Target, an Activator of Hsp90 ATPase homologue 1/2-like C-terminal domain-containing protein: MTTGNERDGWASFSGTGASQRRVELKRTINAPIRRVWDALTVEMPNWAGTLIEPHEGGRAAQGDADECGEGPVQDGTIKVLQPPYIFEFTWNDSLPDEGLVRYDLTELDEAHTLLTLVQYVPESQVEWAAPGLHQVVERFAIYVETGSVDSIREGRFMELHGIYRAQGLI

Starting design, a 67-residue minibinder: MDKREEAIEMLKKLLEDNGQPKAAEEVEDALESGKPSFSELLKIVPASSLPFHSLGVIDLIRQIVRD

Backbone model:
């Protein structure tokens, strides 16, 4: 499969074995690493709606009462929380894959941070993971850089899916 | 196909690809029996994947129920 997408903010893929693909997205965030870290962890509810307990063994859950008055749709466990560099958690223990989601932050300089997001997924999920990770990181970057997600229009996931397919990336 | 129908087909396929064919069937059943609300569809989709699926699933559900 073609895996040559190395553009900033775009998902790229590599194989790690017969049953799984490594999906990776790197994006430069125009903010200091400590600001990016706080936004990524403590402030995750503001841009992703996920509640986290900021310690190893804490929960990362989505779908609290603020979202629709419904309980969590997804439930995960924080595995690594090493400020300001590594945030790793399982995102759904009921799925057959490993379910690990890993963020690494690298300080490029005092005003720029490289965010690297990695997930391992079955081949059947690549079609959804690529536009999904793209949407998540894009939403995060907008939040960090502008202070809100209000400018993000509906339908972005369908739009990204179409773009990835049109470019032959999925 | 209009955007609503495309969103329905995408949601069903996403659920099936994510190992949740029962949820895909429940979405289809709910749509065939009435006009489910955002909350009703979200409730059927218990394994929305965070962080790479959850926003996408929410987008698809909003597209399905907006009209």
């Amino acid at each position: 499969m073609t895996t040559g997408n190395e553009r900033d903010g775009w998902a790229s893929f590599s194989g790690t074995g017969a049953s799984q693909r490594r999906v990776e997205l790197k994006r430069t965030i125009n903010a200091p690493i400590r600001r990016v870290w706080d936004a990524l962890t403590v402030e995750m509810p503001n841009w992703a709606g996920t509640l986290i307990e900021p310690h190893e063994g804490g929960r990362a859950a989505q779908g609290d009462a603020d979202e629709c008055g419904e309980g969590p749709v997804q439930d995960g466990t924080i595995k690594v929380l090493q400020p300001p560099y590594i945030f790793e958690f399982t995102w759904n223990d009921s799925l057959p894959d490993e379910g690990l989601v890993r963020y690494d932050l690298t300080e490029l300089d005092e005003a720029h941070t490289l965010l690297t997001l990695v997930q391992y997924v079955p081949e059947s999920q690549v079609e959804w993971a690529a536009p999904g990770l793209h949407q998540v990181v894009e939403r995060f970057a907008i939040y960090v850089e502008t202070g809100s997600v209000d400018s993000i229009r509906e339908g972005r996931f369908m739009e990204l899916h179409g773009i990835y397919r049109a470019q032959g990336l999925i | 196909m209009d955007k609503r129908e495309e969103a329905i087909e995408m949601l069903k396929k996403l659920l099936e690809d994510n190992g949740q064919p029962k949820a895909a069937e429940e979405v289809e059943d709910a749509l065939e029996s009435g006009k489910p609300s955002f909350s009703e569809l979200l409730k059927i989709v218990p394994a929305s994947s965070l962080p790479f699926h959850s926003l996408g699933v929410i987008d698809l559900i909003r597209q399905i129920v907006r009209d």

The site centred on the target's Trp128, Phe157 and Met158. The binder covered this hydrophobic patch with Met10 and Leu14 from helix 1 and Leu60 from helix 4, while its Lys13, Asp17, Asn18 and Asp59 made polar contacts around the edge.

Every binding verdict here rests on scoring computed structures, and nothing was measured. Each mutant was compared with the baseline, the best design up to that point. Replacements always refer to the binder, and the residues they touched belong to the target.

## Mutant 1: Ser49Gln/Phe52Gln

In the binder's loop, Ser49 grazed Leu95, and Phe52 rested against Trp91 and Leu133. The mutant scored level with the baseline and was not kept. Gln52 lay against Val121 and Ala129 instead, suggesting that the loop could trade one set of contacts for another.

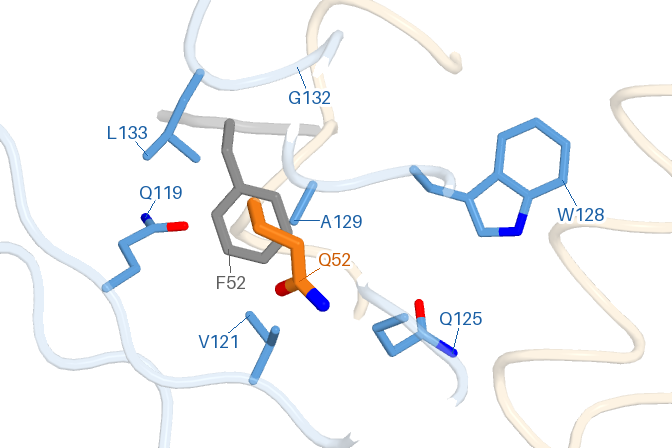
Phe52Gln near target Val121, Ala129 and Leu133, with the old side chain gray, the new one orange and target residues blue. These views use one predicted model apiece and draw its polar contacts as dashes; the text follows the consensus of the predictions, so the two can differ.

## Mutant 2: Asp17Tyr/Asn18Ser

On helix 1, Asp17 hydrogen-bonded to Ser124 and Trp128, and Asn18 to Gln125. The predicted effect was strongly negative. Tyr17 still touched Trp128, but those bonds vanished, as did the salt bridge from binder Lys13 to target Glu127. Aromatic packing apparently could not replace this polar network.

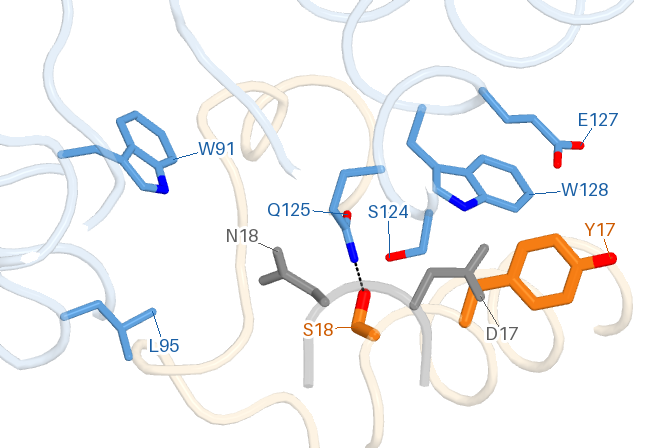
Asp17Tyr/Asn18Ser beside target Ser124, Gln125, Glu127 and Trp128.

## Mutant 3: Ser48Tyr/Ser49Ala

Ser48, ending helix 3, had no steady partner, and Ser49 only brushed Leu95. Predicted binding was essentially unchanged. Tyr48 hardly reached Gln74 and Asn92, and Ala49 made no lasting contact, so the added ring probably buried little surface.

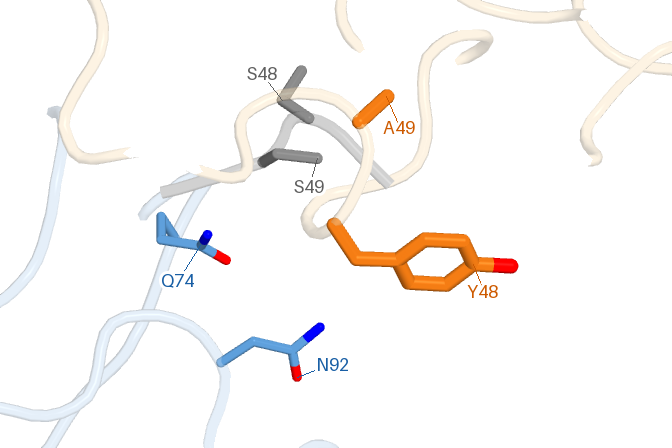
Ser48Tyr/Ser49Ala near target Gln74 and Asn92, with the old binder overlaid on the new pose.

## Mutant 4: Ala7Thr/Ala47Gly/Leu55Gly

Ala7 in helix 1 touched Met158, Ala47 in helix 3 skimmed Val73, Gln74 and Asn92, and Leu55 in helix 4 met Val136. This mutant scored far below the baseline. Thr7 kept its contact, whereas Gly55 lost Val136. Two flexible glycines may also have weakened their helices, though no replacement was tested alone.

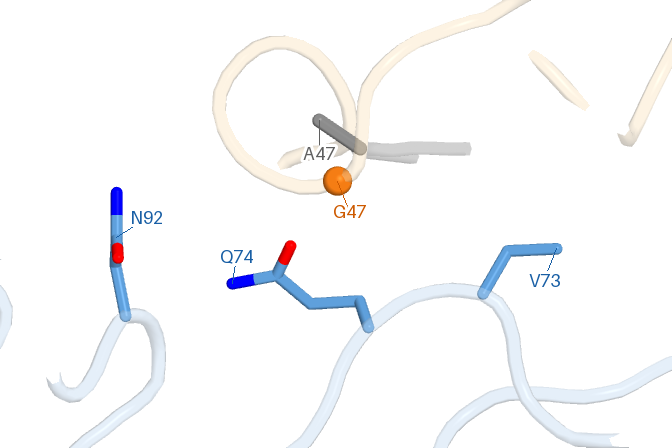
Ala47Gly beside target Val73, Gln74 and Asn92.

## Mutant 5: Leu14His/Pro46Tyr/Ala47Phe

Leu14 lay against Trp128 and Phe157, while Pro46 and Ala47 in helix 3 made little contact. The mutant was predicted to bind much worse. The pose shifted, with Tyr46 reaching Val73 and Gln74, and His14 exchanging Phe157 for Gln125. A polar ring may have suited the aromatic patch poorly, or the bulkier helix 3 may have displaced the binder.

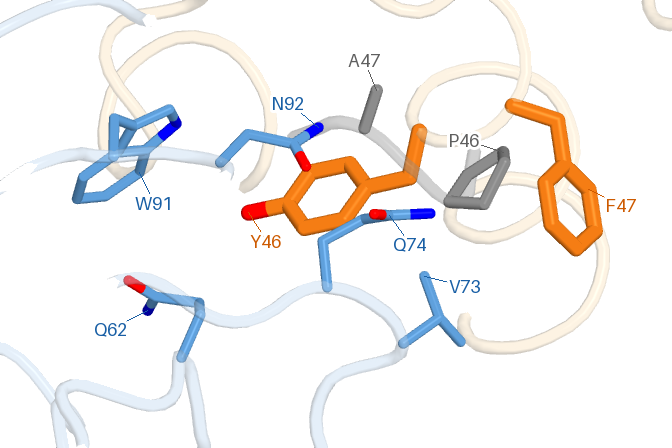
Pro46Tyr/Ala47Phe near target Val73, Gln74 and Asn92.

## Mutant 6: Met10Arg/Ser54Asn/Leu55Phe

Met10 nestled among Trp128, Phe157, Met158 and His161. On helix 4, Ser54 hydrogen-bonded to Gln62 and Leu55 touched Val136. The combination scored far below the baseline. No reliable pose emerged, so the new contacts were unknown, but placing a charge in Met10's largely hydrophobic pocket was a plausible cause.

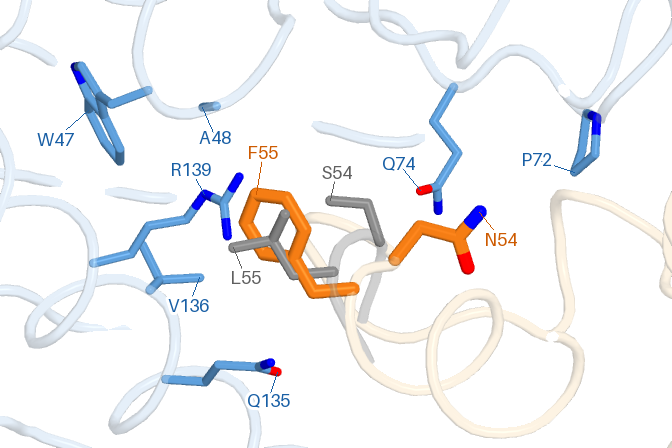
Ser54Asn/Leu55Phe with target Ala48, Gln74, Val136 and Arg139.

## Mutant 7: Ser48Arg/Leu55Asn

Ser48 lacked a regular partner, and Leu55 leaned on Val136. The predicted effect was neutral. Arg48 gained a backbone hydrogen bond with Asn92, while Asn55 made only glancing contacts and binder Gly56 and Asp59 lost hydrogen bonds. Gains and losses may have cancelled, but leucine was evidently dispensable in this combination.

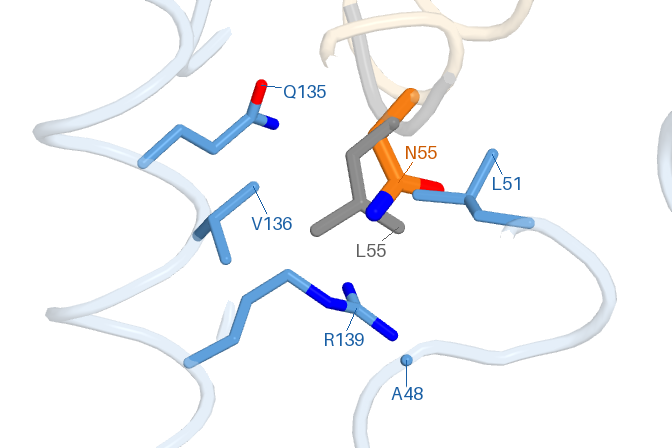
Leu55Asn near target Ala48, Gln135, Val136 and Arg139.

## Mutant 8: Ser39Tyr/Ser49Trp/Gly56His

Ser39 in helix 3 grazed Glu70, Ser49 grazed Leu95, and Gly56 in helix 4 made a backbone hydrogen bond with Gln135. Binding was predicted to be much worse. His56 gave up that bond and met Phe157, while Tyr39 and Trp49 scarcely engaged the target. Crowding at position 56 was one possible explanation.

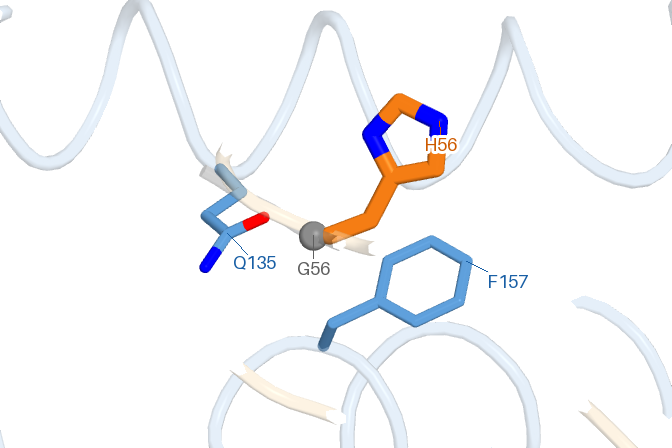
Gly56His beside target Gln135 and Phe157.

## Mutant 9: Ser48Ala/Ser49Gln

Between them, these serines offered only Ser49's faint contact with Leu95. The mutant scored on a par with the baseline, which remained the starting design. Ala48 found no partner and Gln49 merely skimmed Asn92 and Leu95, consistent with both positions being peripheral.

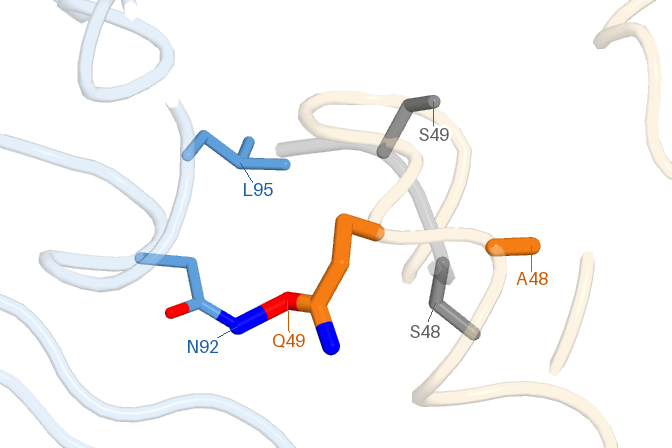
Ser48Ala/Ser49Gln near target Asn92 and Leu95, with the old binder overlaid on the new pose.

## Mutant 10: Pro46Arg/Ser54Glu/Gly56Pro

Pro46 had no stable contact, Ser54 hydrogen-bonded to Gln62, and Gly56 to Gln135. The predicted effect was positive, and all three replacements entered the baseline. In a shifted pose, Arg46 touched Gly63, Glu54 lay along Gln62 with a backbone hydrogen bond, and Pro56 met Phe157. Binder Leu50 also gained a backbone bond with target Gln74. Removing a proline from helix 3 and adding one near the start of helix 4, where proline is better tolerated, may have favored this arrangement.

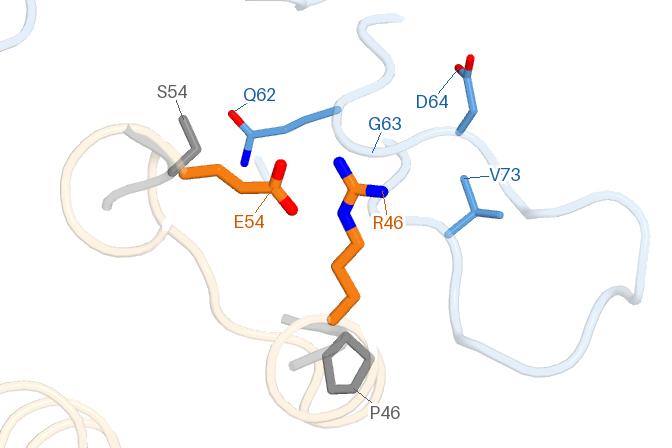
Pro46Arg/Ser54Glu beside target Gln62, Gly63 and Asp64.

## Mutant 11: Glu54Ala/Leu60Lys

Glu54 contacted Gln62, and Leu60 sat against Phe157 and Met158. The pair scored far below the new baseline. The binder could not be placed with confidence. Burying lysine's charge against the hydrophobic patch seemed a likely cost, although trimming Glu54 could have contributed.

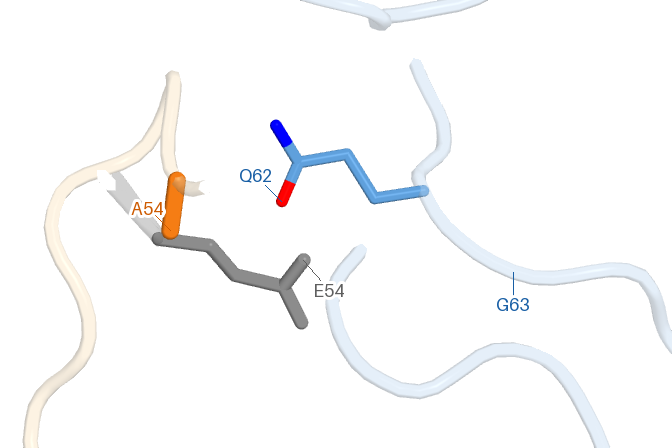
Glu54Ala next to target Gln62 and Gly63.

## Mutant 12: Arg46Glu/Leu60Lys/Gln63Thr

Arg46 touched Gly63, Leu60 covered Phe157 and Met158, and Gln63 in helix 4 also met Met158. This mutant was predicted to bind far worse. Again there was no dependable pose. Sharing Leu60Lys with the previous mutant strengthened the case against that lysine without isolating it.

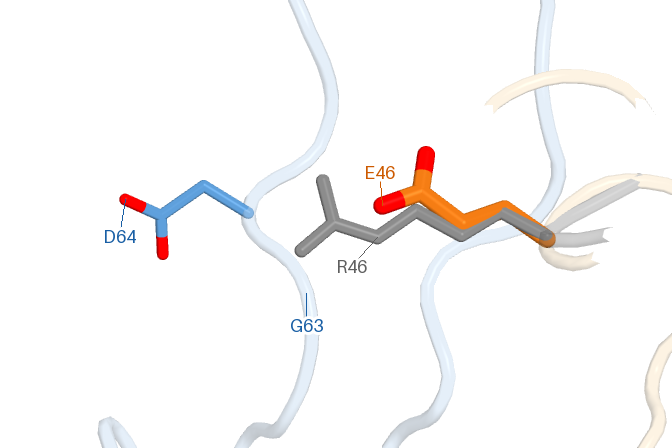
Arg46Glu near target Gly63 and Asp64, with the mutant overlaid on the earlier design's pose.

## Mutant 13: Leu50Ala/Phe52Tyr/Leu60Phe

Loop residues Leu50 and Phe52 made backbone hydrogen bonds with Gln74 and Gln62, respectively, and Leu60 touched Phe157 and Met158. The predicted effect was large and negative. Both loop bonds disappeared, and Phe60 exchanged Met158 for Trp128. Shape probably mattered as well as hydrophobicity, whether in the loop or at position 60.

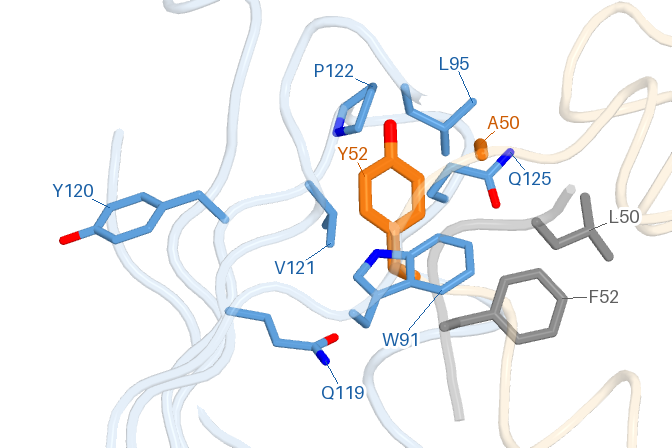
Leu50Ala/Phe52Tyr near target Trp91, Leu95 and Gln125.

## Mutant 14: Leu55Ile/Gln63Met

In the baseline, Leu55 contacted Val136 and Arg139, and Gln63 contacted Met158. The mutant was predicted to bind better, and both replacements were carried forward. Ile55 added Ala48 and Gln135 to its partners, while Met63 added Glu154 and Gly155. Branched isoleucine and flexible, nonpolar methionine probably seated helix 4 more snugly, though their shares could not be separated.

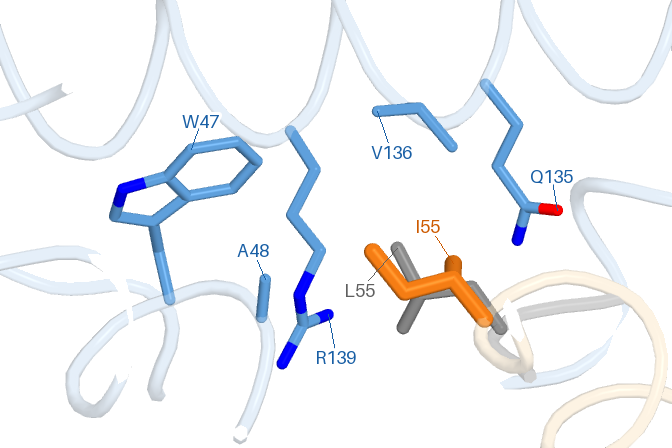
Leu55Ile among target Ala48, Gln135, Val136 and Arg139.

## Mutant 15: Asp17Ser/Ile55Glu/Met63Leu

Asp17 bonded to Ser124 and Trp128, Ile55 touched Ala48, Gln135, Val136 and Arg139, and Met63 spanned Glu154, Gly155 and Met158. The result scored below the baseline. Ser17 still made hydrogen bonds and Leu63 kept its partners, but Glu55 retained only Arg139, now with a salt bridge. That gain apparently did not repay the lost packing and the broken bridge from binder Lys13 to target Glu127.

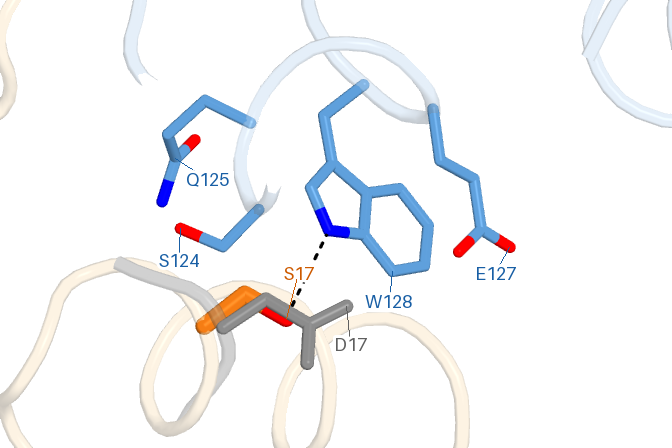
Asp17Ser beside target Ser124, Gln125, Glu127 and Trp128.

## Mutant 16: Leu14Ile/Ala47Gly/Glu54Leu

Leu14 rested on Trp128, Ala47 brushed Pro72, and Glu54 held Gln62. The predicted effect was negative. As the pose moved, Ile14 touched Trp128 and Phe157, and Leu54 left Gln62 for Trp128. The new hydrophobic contacts may have come at the expense of polar anchors, including binder Asp17's bond with target Ser124.

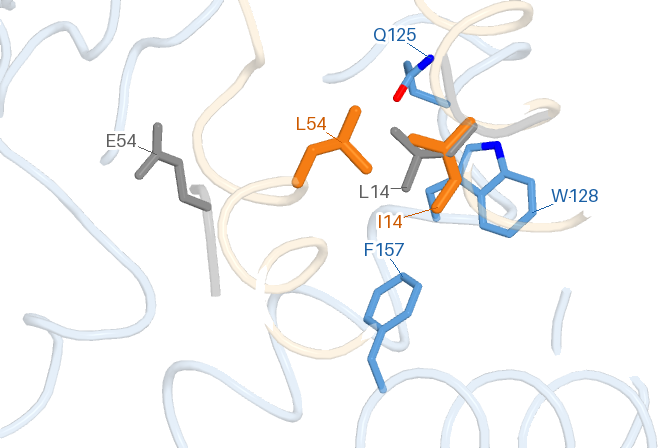
Leu14Ile/Glu54Leu near target Gln125, Trp128 and Phe157, with the old binder overlaid on the new pose.

## Mutant 17: Ala7Ser/Leu14Asn/Leu60Ala

Ala7 touched Met158, Leu14 touched Trp128, and Leu60 lay on Phe157 and Met158. Predicted binding was much worse. Asn14 still reached Trp128, but Ser7 and Ala60 hardly met the target. Smaller or more polar side chains presumably left the hydrophobic patch poorly covered.

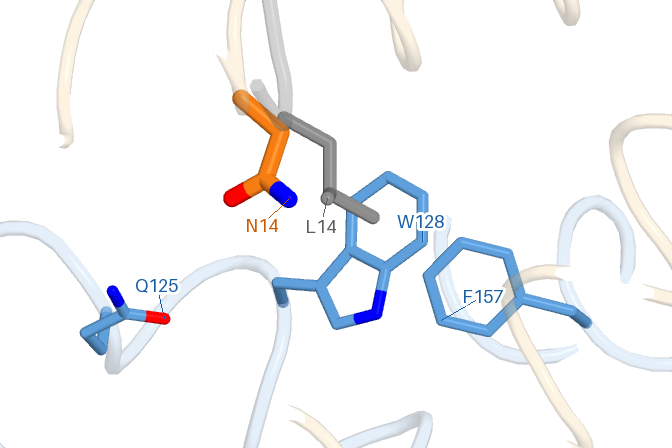
Leu14Asn beside target Gln125, Trp128 and Phe157.

## What the predictions favored

The best design was mutant 14, carrying Pro46Arg/Ser54Glu/Leu55Ile/Gly56Pro/Gln63Met. It had a confidently modelled interface and was predicted to bind far better than the start.

Final sequence: MDKREEAIEMLKKLLEDNGQPKAAEEVEDALESGKPSFSELLKIVRASSLPFHEIPVIDLIRMIVRD

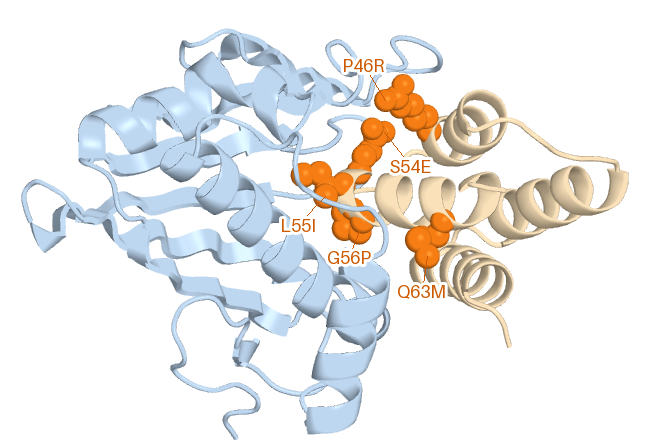
The final complex, with the target pale blue, the binder pale orange and side chains that differ from the start as orange spheres.

Because replacements came in groups, the preferences at single positions remain inferences. The predictions favored aliphatic side chains over the target's Trp128, Phe157 and Met158, supplied by binder Ala7, Met10, Leu14 and Leu60. Binder Pro56 and Met63 extended that cover, and Ile55 fitted against target Val136.

Around this core, they favored matched polar groups. Binder Asp17 and Asn18 bonded to the target helix bearing Ser124, Gln125 and Trp128, Glu54 to target Gln62, and Asp59 to the target backbone from Gly155 to Phe157. Binder Lys13, Lys43, Arg46, Arg62 and Arg66 formed salt bridges with target Glu127, Glu70, Asp66, Glu67 and Glu154, respectively.

Binder positions 48 and 49 accepted several side chains without predicted gain. The combinations to avoid put charge at 10 or 60, resized Leu60, made position 14 polar, disturbed the network around Asp17, or introduced glycine into the helices.